Client: Which surface of the bacterial ribonuclease P protein component is this minibinder meant to cover?

The target sequence is: MPLPATNRLPLRKERDRLTREGKPFHTHHLTLVMAPTTSSIPRFSILLSKKTAKLAVDRNRIKRVTSAILAELLPSLPPADYLIIPKRSVLDTPHSDLLSDLASLLPKLK

The starting binder is: SYQETADNLFSRAAIAVDKAEEAESKREMREAIRLLEIAIRDMKSLIRILEEDDDEDDKELREMTIFILNIFINYLKKLKRMLQAKTQ

Modelled complex:
């Protein structure tokens, strides 16, 4: 399930603020940077490079899978700005394991 | 290999950041600072390795690594300010 457009973080505009205010967290399959927001809802940006996955089809799949997991956890995520940096291993990991991996951060994101 | 060294440095930095966040949550501020300094050192080493190669993919990764490094540096500055406030 894709993330709604209203949950999109405009990274270009927010990059300097995320750099100043971001707090990093790491899981097995991704790094998450969380920053305070005045928005009433969580907003997300997914950062990928060609070093993560050379083929565009693979990068698109990482983005889709990561977005689906974020959408599933959306009701549990506090309002904040989130930068998500997934690893290549997202391509090879069952959905339930990826969901558990991201969910492991929830107690820390208060 | 060159790729394995770069992957190792990012993985080490990511693990150190996770442990630093964990230490901060337990209010172990000096330990959080120490761990984050380790992560920053590893990210700087990764950037230097990526600067040695003119490959376009390494340039993209270097720019992304610098962005993440700056996030870590600003987190370190926050931790140090918190420690100073605690000792005053």
């Amino acid at each position: 399930m894709p993330l709604p457009a209203t949950n999109r973080l405009p990274l270009r505009k927010e990059r300097d603020r995320l750099t100043r205010e971001g707090k990093p967290f790491h899981t097995h399959h991704l790094t998450l940077v969380m920053a305070p927001t005045t928005s009433s809802i969580p907003r997300f940006s997914i950062l990928l490079s060609k070093k993560t996955a050379k083929l565009a089809v693979d990068r698109n799949r990482i983005k889709r899978v990561t977005s689906a997991i974020l959408a599933e956890l959306l009701p549990s995520l506090p309002p904040a700005d989130y930068l998500i940096i997934p690893k290549r291993s997202v391509l090879d990991t069952p959905h339930s394991d990826l969901l558990s991996d991201l969910a492991s951060l929830l107690p820390k994101l208060k | 290999s060159y790729q394995e060294t770069a992957d190792n440095l990012f993985s080490r930095a990511a693990i150190a950041v996770d442990k630093a966040e964990e230490a901060e949550s337990k209010r172990e501020m000096r330990e959080a600072i120490r761990l984050l300094e380790i992560a920053i050192r590893d990210m700087k080493s990764l950037i230097r390795i990526l600067e040695e190669d003119d490959d376009e993919d390494d340039k993209e990764l270097r720019e992304m690594t610098i962005f993440i490094l700056n996030i870590f540096i600003n987190y370190l500055k926050k931790l140090k300010r918190m420690l100073q406030a605690k000792t005053q």

Consultant: It is a patch of strands, a helix and nearby loops, mixing hydrophobic and positively charged side chains. All structures and binding changes here are computed from modelled interfaces, not measured.

Client: What comes of changing the binder's glutamate 21 to methionine, in helix 1?

Consultant: That mutant ranks worse than the start. It trades a charge for a flexible hydrophobic chain, but neither design has a reliable placement on the target, so contacts cannot say why.

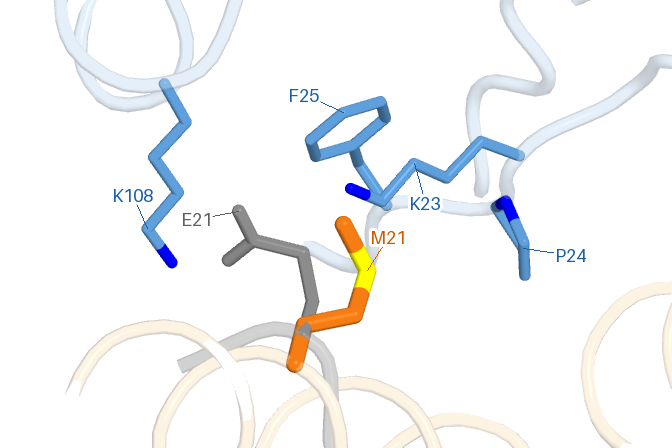
Glutamate 21 to methionine near target Lys23, Pro24, Phe25 and Lys108, with the old side chain gray, the new one orange and target residues blue. Here and below, any dashes link polar atoms that lie close in one sampled model; the description keeps to bonds found in a majority of the models.

Client: And aspartate 57 to tyrosine, in helix 3?

Consultant: Predicted binding is weaker. A small acid becomes a bulky aromatic, but the docking stays too uncertain to explain the loss.

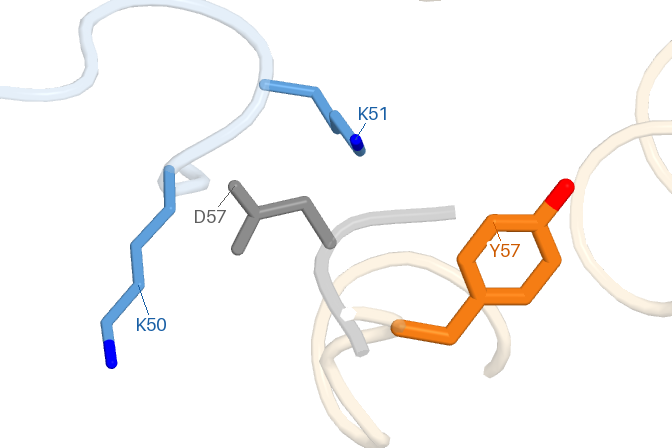
Aspartate 57 to tyrosine, with target Lys50 and Lys51.

Client: What about glutamate 60 to leucine, in the same helix?

Consultant: It ranks about level with the start. Replacing the acid with a hydrophobic group yields no dependable binding mode.

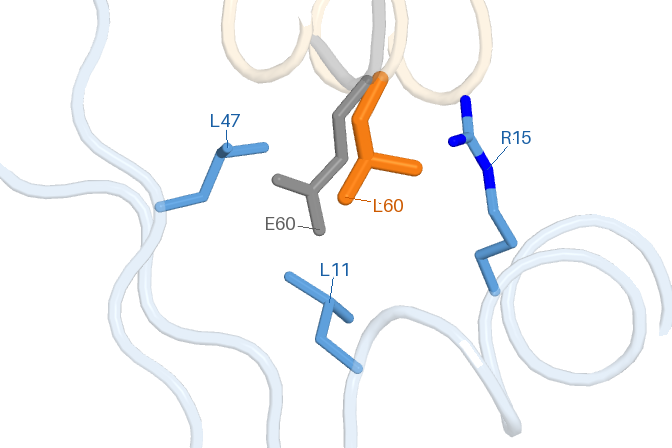
Glutamate 60 to leucine, with the old binder overlaid on the new pose beside target Leu11, Arg15 and Leu47.

Client: Further along, asparagine 70 to glutamate?

Consultant: The predicted stability of the complex is essentially unchanged. With the added negative charge, the binder's position remains unresolved.

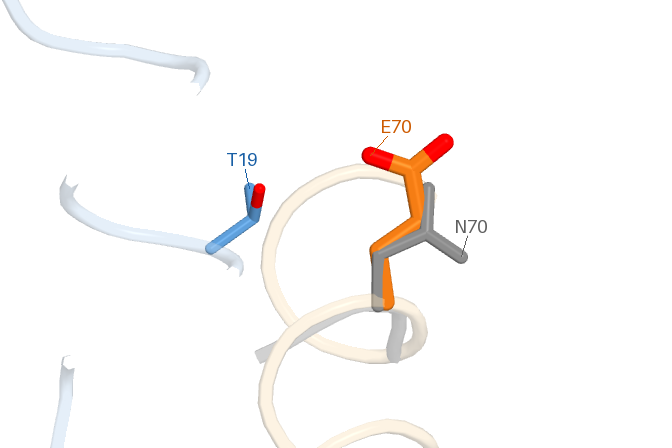
Asparagine 70 to glutamate, near target Thr19.

Client: How does glutamate 21 to tyrosine fare?

Consultant: It ranks much the same, and the ring has no trustworthy contacts to interpret. The start remains the parent sequence, the design on which each mutant is built.

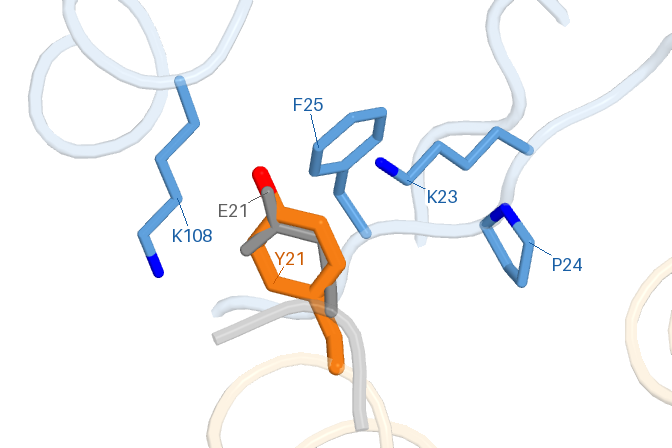
Glutamate 21 to tyrosine, with target Lys23, Pro24, Phe25 and Lys108.

Client: Suppose helix 3 takes both phenylalanine 67 to lysine and isoleucine 71 to valine?

Consultant: The pair is predicted to destabilize the complex. Both substitutions remove hydrophobic bulk, which may matter, but the placement is uncertain and their effects cannot be separated.

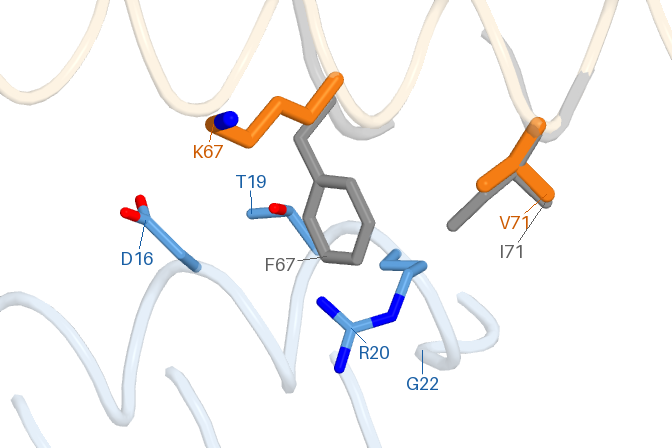
Phenylalanine 67 to lysine and isoleucine 71 to valine, with the old binder overlaid on the new pose beside target Asp16, Thr19, Arg20 and Gly22.

Client: What does aspartate 18 to asparagine do in helix 1?

Consultant: It ranks better and becomes the parent sequence. The binder now has a credible pose, in which Asn18 rests against target His26 and hydrogen-bonds to its backbone. A neutral amide can donate a hydrogen bond where aspartate cannot, which may suit this strand.

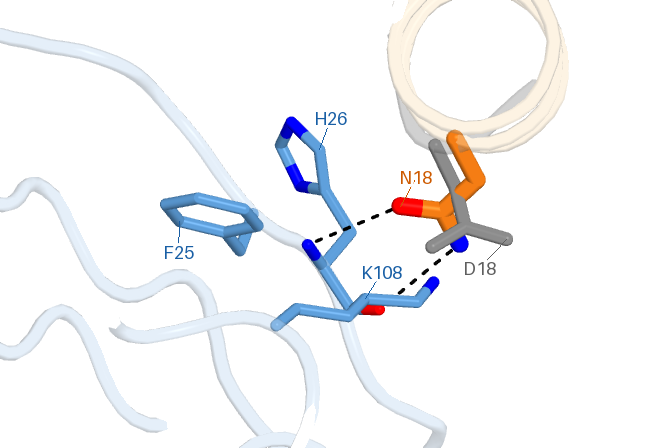
Aspartate 18 to asparagine, with target Phe25, His26 and Lys108.

Client: And glutamine 3 to methionine, early in that helix?

Consultant: This mutant ranks worse. Neither side chain holds a consistent contact with the target. Elsewhere, binder Asn18 and Glu60 lose their hydrogen bonds to the backbone of target His26 and Lys50, respectively, though the link to position 3 is unclear.

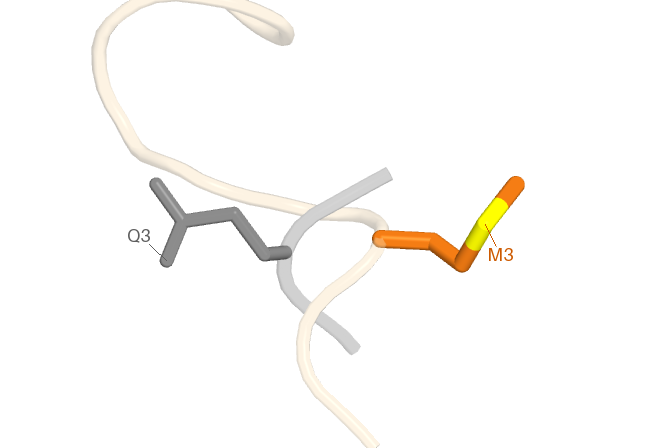
Glutamine 3 to methionine, with no target residue near enough to draw.

Client: How about methionine 64 to glutamine, in helix 3?

Consultant: Predicted binding is stronger, and the substitution is carried forward. Met64 lies against target Leu47. Gln64 keeps that contact, adds target Ser49 and hydrogen-bonds to the backbone of Leu48 between them. A similar length with a polar tip seems to allow both packing and bonding.

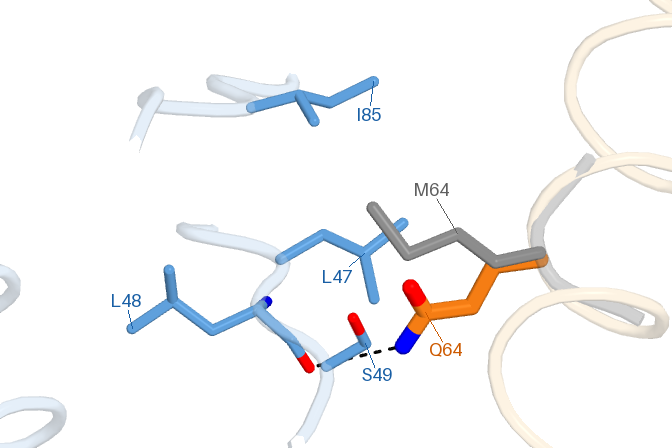
Methionine 64 to glutamine, with target Leu47, Leu48, Ser49 and Ile85.

Client: One turn away, what about glutamate 60 to threonine?

Consultant: It ranks far worse. Glu60 sits against target Ser49 and hydrogen-bonds to the backbone of target Lys50. Threonine keeps neither contact, probably because it is too short. The salt bridge from Asp55, in a binder loop, to target Lys51 also disappears.

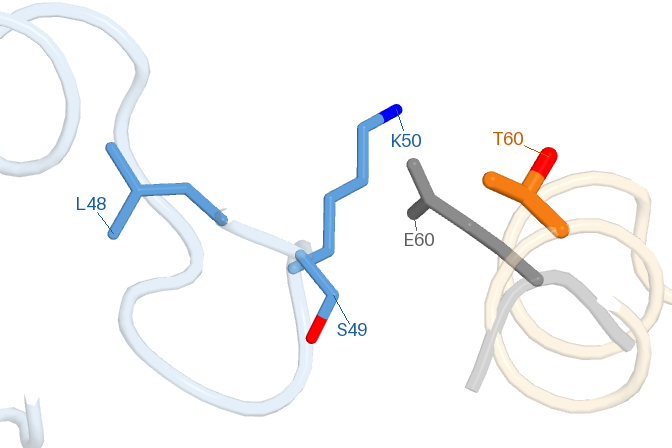
Glutamate 60 to threonine, with target Leu48, Ser49 and Lys50.

Client: And phenylalanine 67 to tryptophan?

Consultant: That is predicted to destabilize the complex greatly. Phe67 nestles among target Leu11, Arg15, Leu47 and Leu83. Tryptophan retains these and adds a hydrogen bond to target Thr19, so the contacts alone don't explain the drop. The larger ring may fit this mostly hydrophobic site poorly.

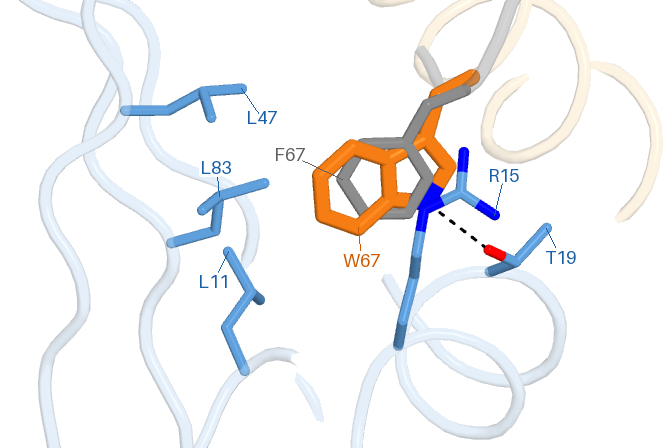
Phenylalanine 67 to tryptophan, among target Leu11, Arg15, Thr19, Leu47 and Leu83.

Client: What happens with glutamine 64 to leucine?

Consultant: Predicted binding weakens. Leucine touches target Leu47 and Ile85 but gives up Ser49 and the backbone bond to Leu48, while binder Ile71 loses touch with target Gly22. Both methionine and leucine trail glutamine here, suggesting that the hydrogen bond matters.

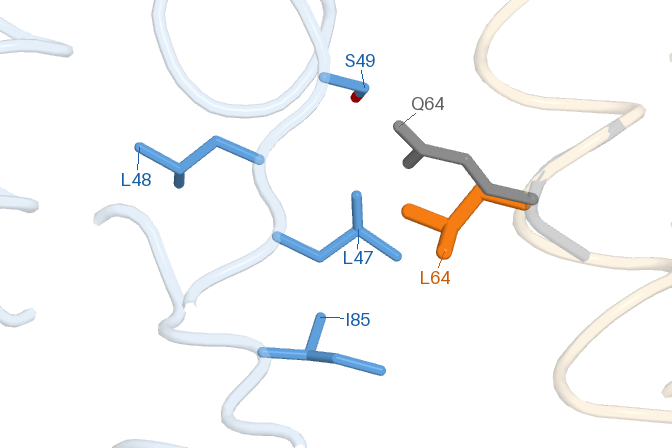
Glutamine 64 to leucine, with target Leu47, Leu48, Ser49 and Ile85.

Client: Take phenylalanine 72 to arginine with tyrosine 75 to methionine, both in helix 3.

Consultant: Together they rank far worse. In the parent sequence, both rings lean on target Pro24, and Tyr75 also meets target Lys23. The mutant can no longer be placed reliably. Losing aromatic packing around the proline is a plausible cause, but neither substitution can be blamed alone.

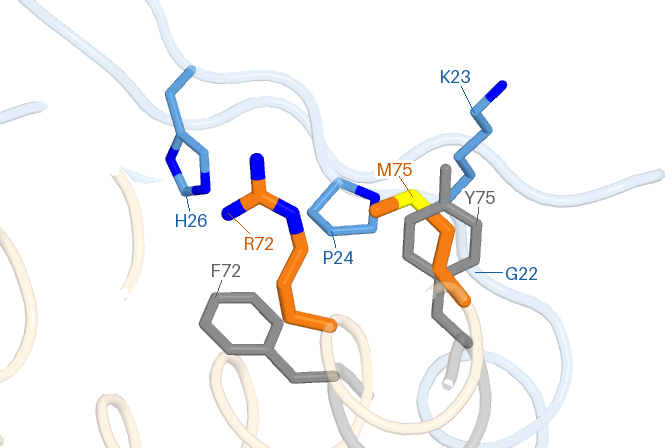
Phenylalanine 72 to arginine and tyrosine 75 to methionine, with target Gly22, Lys23, Pro24 and His26.

Client: Back in helix 1, alanine 14 to glycine?

Consultant: It is predicted to stabilize the complex and joins the parent sequence. Ala14 presses on target His26, whereas glycine only grazes it. Binder Asn18 also stops packing there, while binder Glu21 gains contact with target Lys108. Removing the methyl may let the helix settle differently, but the contacts offer no clear explanation.

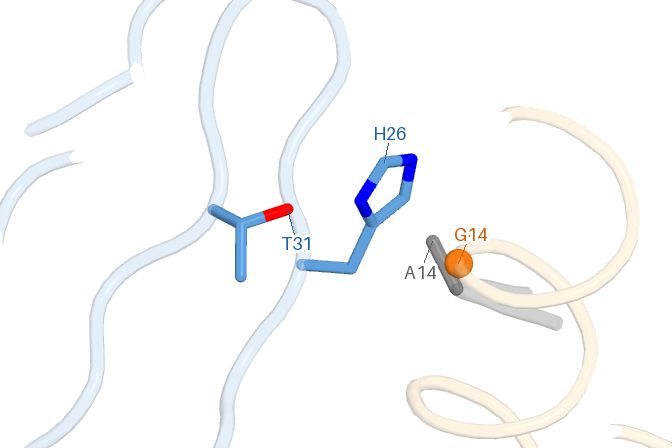
Alanine 14 to glycine, with target His26 and Thr31.

Client: What about glutamate 21 to asparagine?

Consultant: It ranks better and is kept. Glu21 contacts target Phe25 and forms a salt bridge with target Lys108. Asn21 gives up the bridge, stays against Phe25 and hydrogen-bonds to the backbone of target Pro24. Binder Val17 now meets Phe25 too. The short amide may suit a closer approach to the strand.

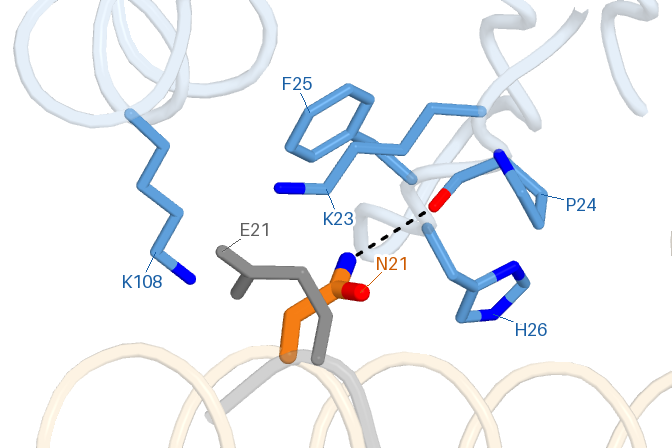
Glutamate 21 to asparagine, with target Lys23, Pro24, Phe25, His26 and Lys108.

Client: And phenylalanine 72 to isoleucine?

Consultant: Predicted binding is about the same, so Phe72 stays. Isoleucine only brushes target Pro24, and binder Val17 and Asn74 lose their packing against target Phe25 and Thr19. Meanwhile, binder Asn18 re-engages target His26 and binder Asn21 reaches target Lys23, perhaps offsetting those losses.

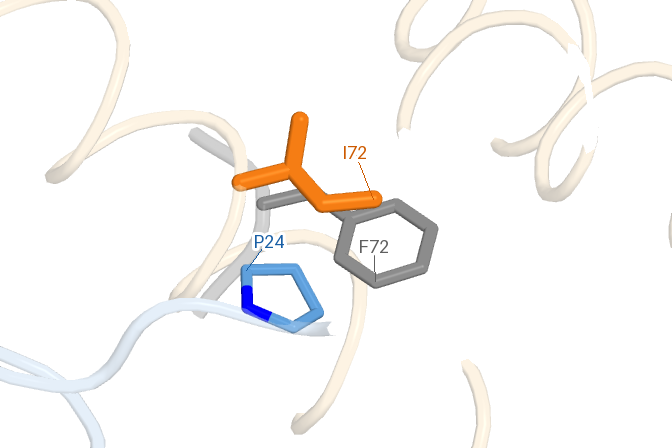
Phenylalanine 72 to isoleucine, beside target Pro24.

Client: Next door, isoleucine 71 to serine?

Consultant: Predicted binding is much weaker. Ile71 fits against target Thr19, Gly22 and Val33, which the small, polar serine scarcely reaches, probably leaving a gap. Binder Phe67 gains target Thr19, but binder Val17 loses target Pro24 and Phe25, and binder Asp55 loses its bridge to target Lys51.

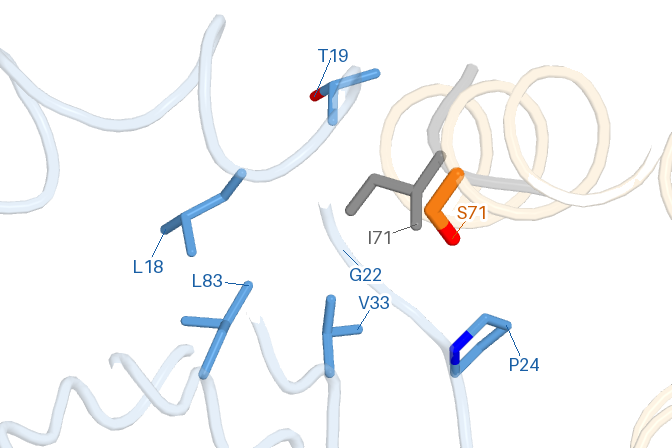
Isoleucine 71 to serine, among target Leu18, Thr19, Gly22, Pro24, Val33 and Leu83.

Client: What about glutamine 3 to methionine together with leucine 35 to glutamine, the latter in helix 2?

Consultant: The pair ranks better, and both are kept. Met3 lies against target Lys51, which Gln3 hardly reaches, and binder Tyr2 gains a hydrogen bond to that lysine. Position 35 has no lasting target contact either way. Methionine alone ranks worse in an earlier parent sequence, so the gain could depend on Gln35 or on the intervening substitutions.

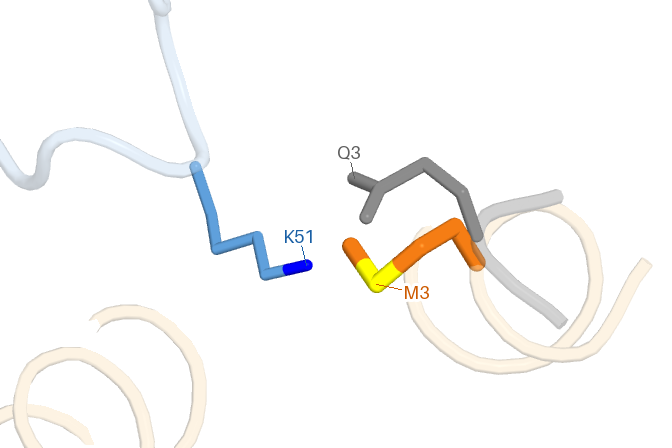
Glutamine 3 to methionine, beside target Lys51.

Client: Which design is best overall?

Consultant: That mutant, which carries Met3, Gly14, Asn18, Asn21, Gln35 and Gln64. It ranks far better than the start, and its interface is predicted with confidence.

Its sequence is: SYMETADNLFSRAGIAVNKANEAESKREMREAIRQLEIAIRDMKSLIRILEEDDDEDDKELREQTIFILNIFINYLKKLKRMLQAKTQ

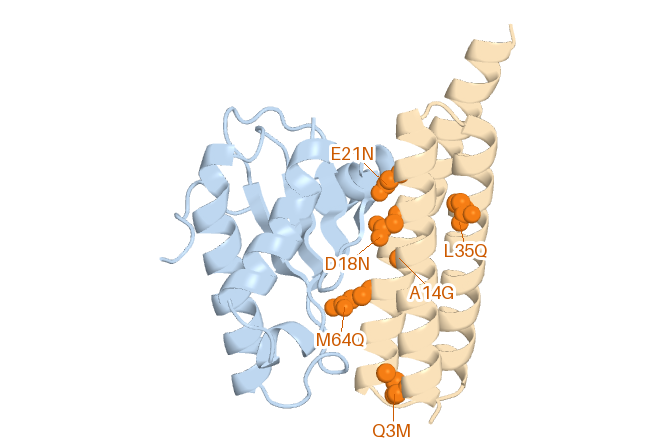
The whole final complex, with the target pale blue, the binder pale orange and side chains that differ from the start as orange spheres.

Client: So what does this target want from a binder?

Consultant: The predictions favor a hydrophobic center on binder helix 3: phenylalanine at 67 among the target's leucines, isoleucine at 68 against target Ile85, and isoleucine at 71 against target Thr19, Gly22 and Val33. Binder Phe72 and Tyr75 cover target Pro24, although isoleucine is tolerated at 72.

Around that center, they favor polar side chains that reach the target's backbone: binder Asn21 to Pro24, Glu60 to Lys50, Gln64 to Leu48 and Asn74 to Thr19. Binder Asn18 helps early on but has no steady contact in the final model. Target Lys51 is met by binder Tyr2 and Met3 and by salt bridges from Asp55 and Asp58. The roles of binder positions 2, 55, 58, 68 and 74 rest on modelled contacts alone.

The predictions argue against threonine at 60, a purely hydrophobic side chain at 64, tryptophan at 67, serine at 71, and replacing the rings at 72 and 75 together with arginine and methionine.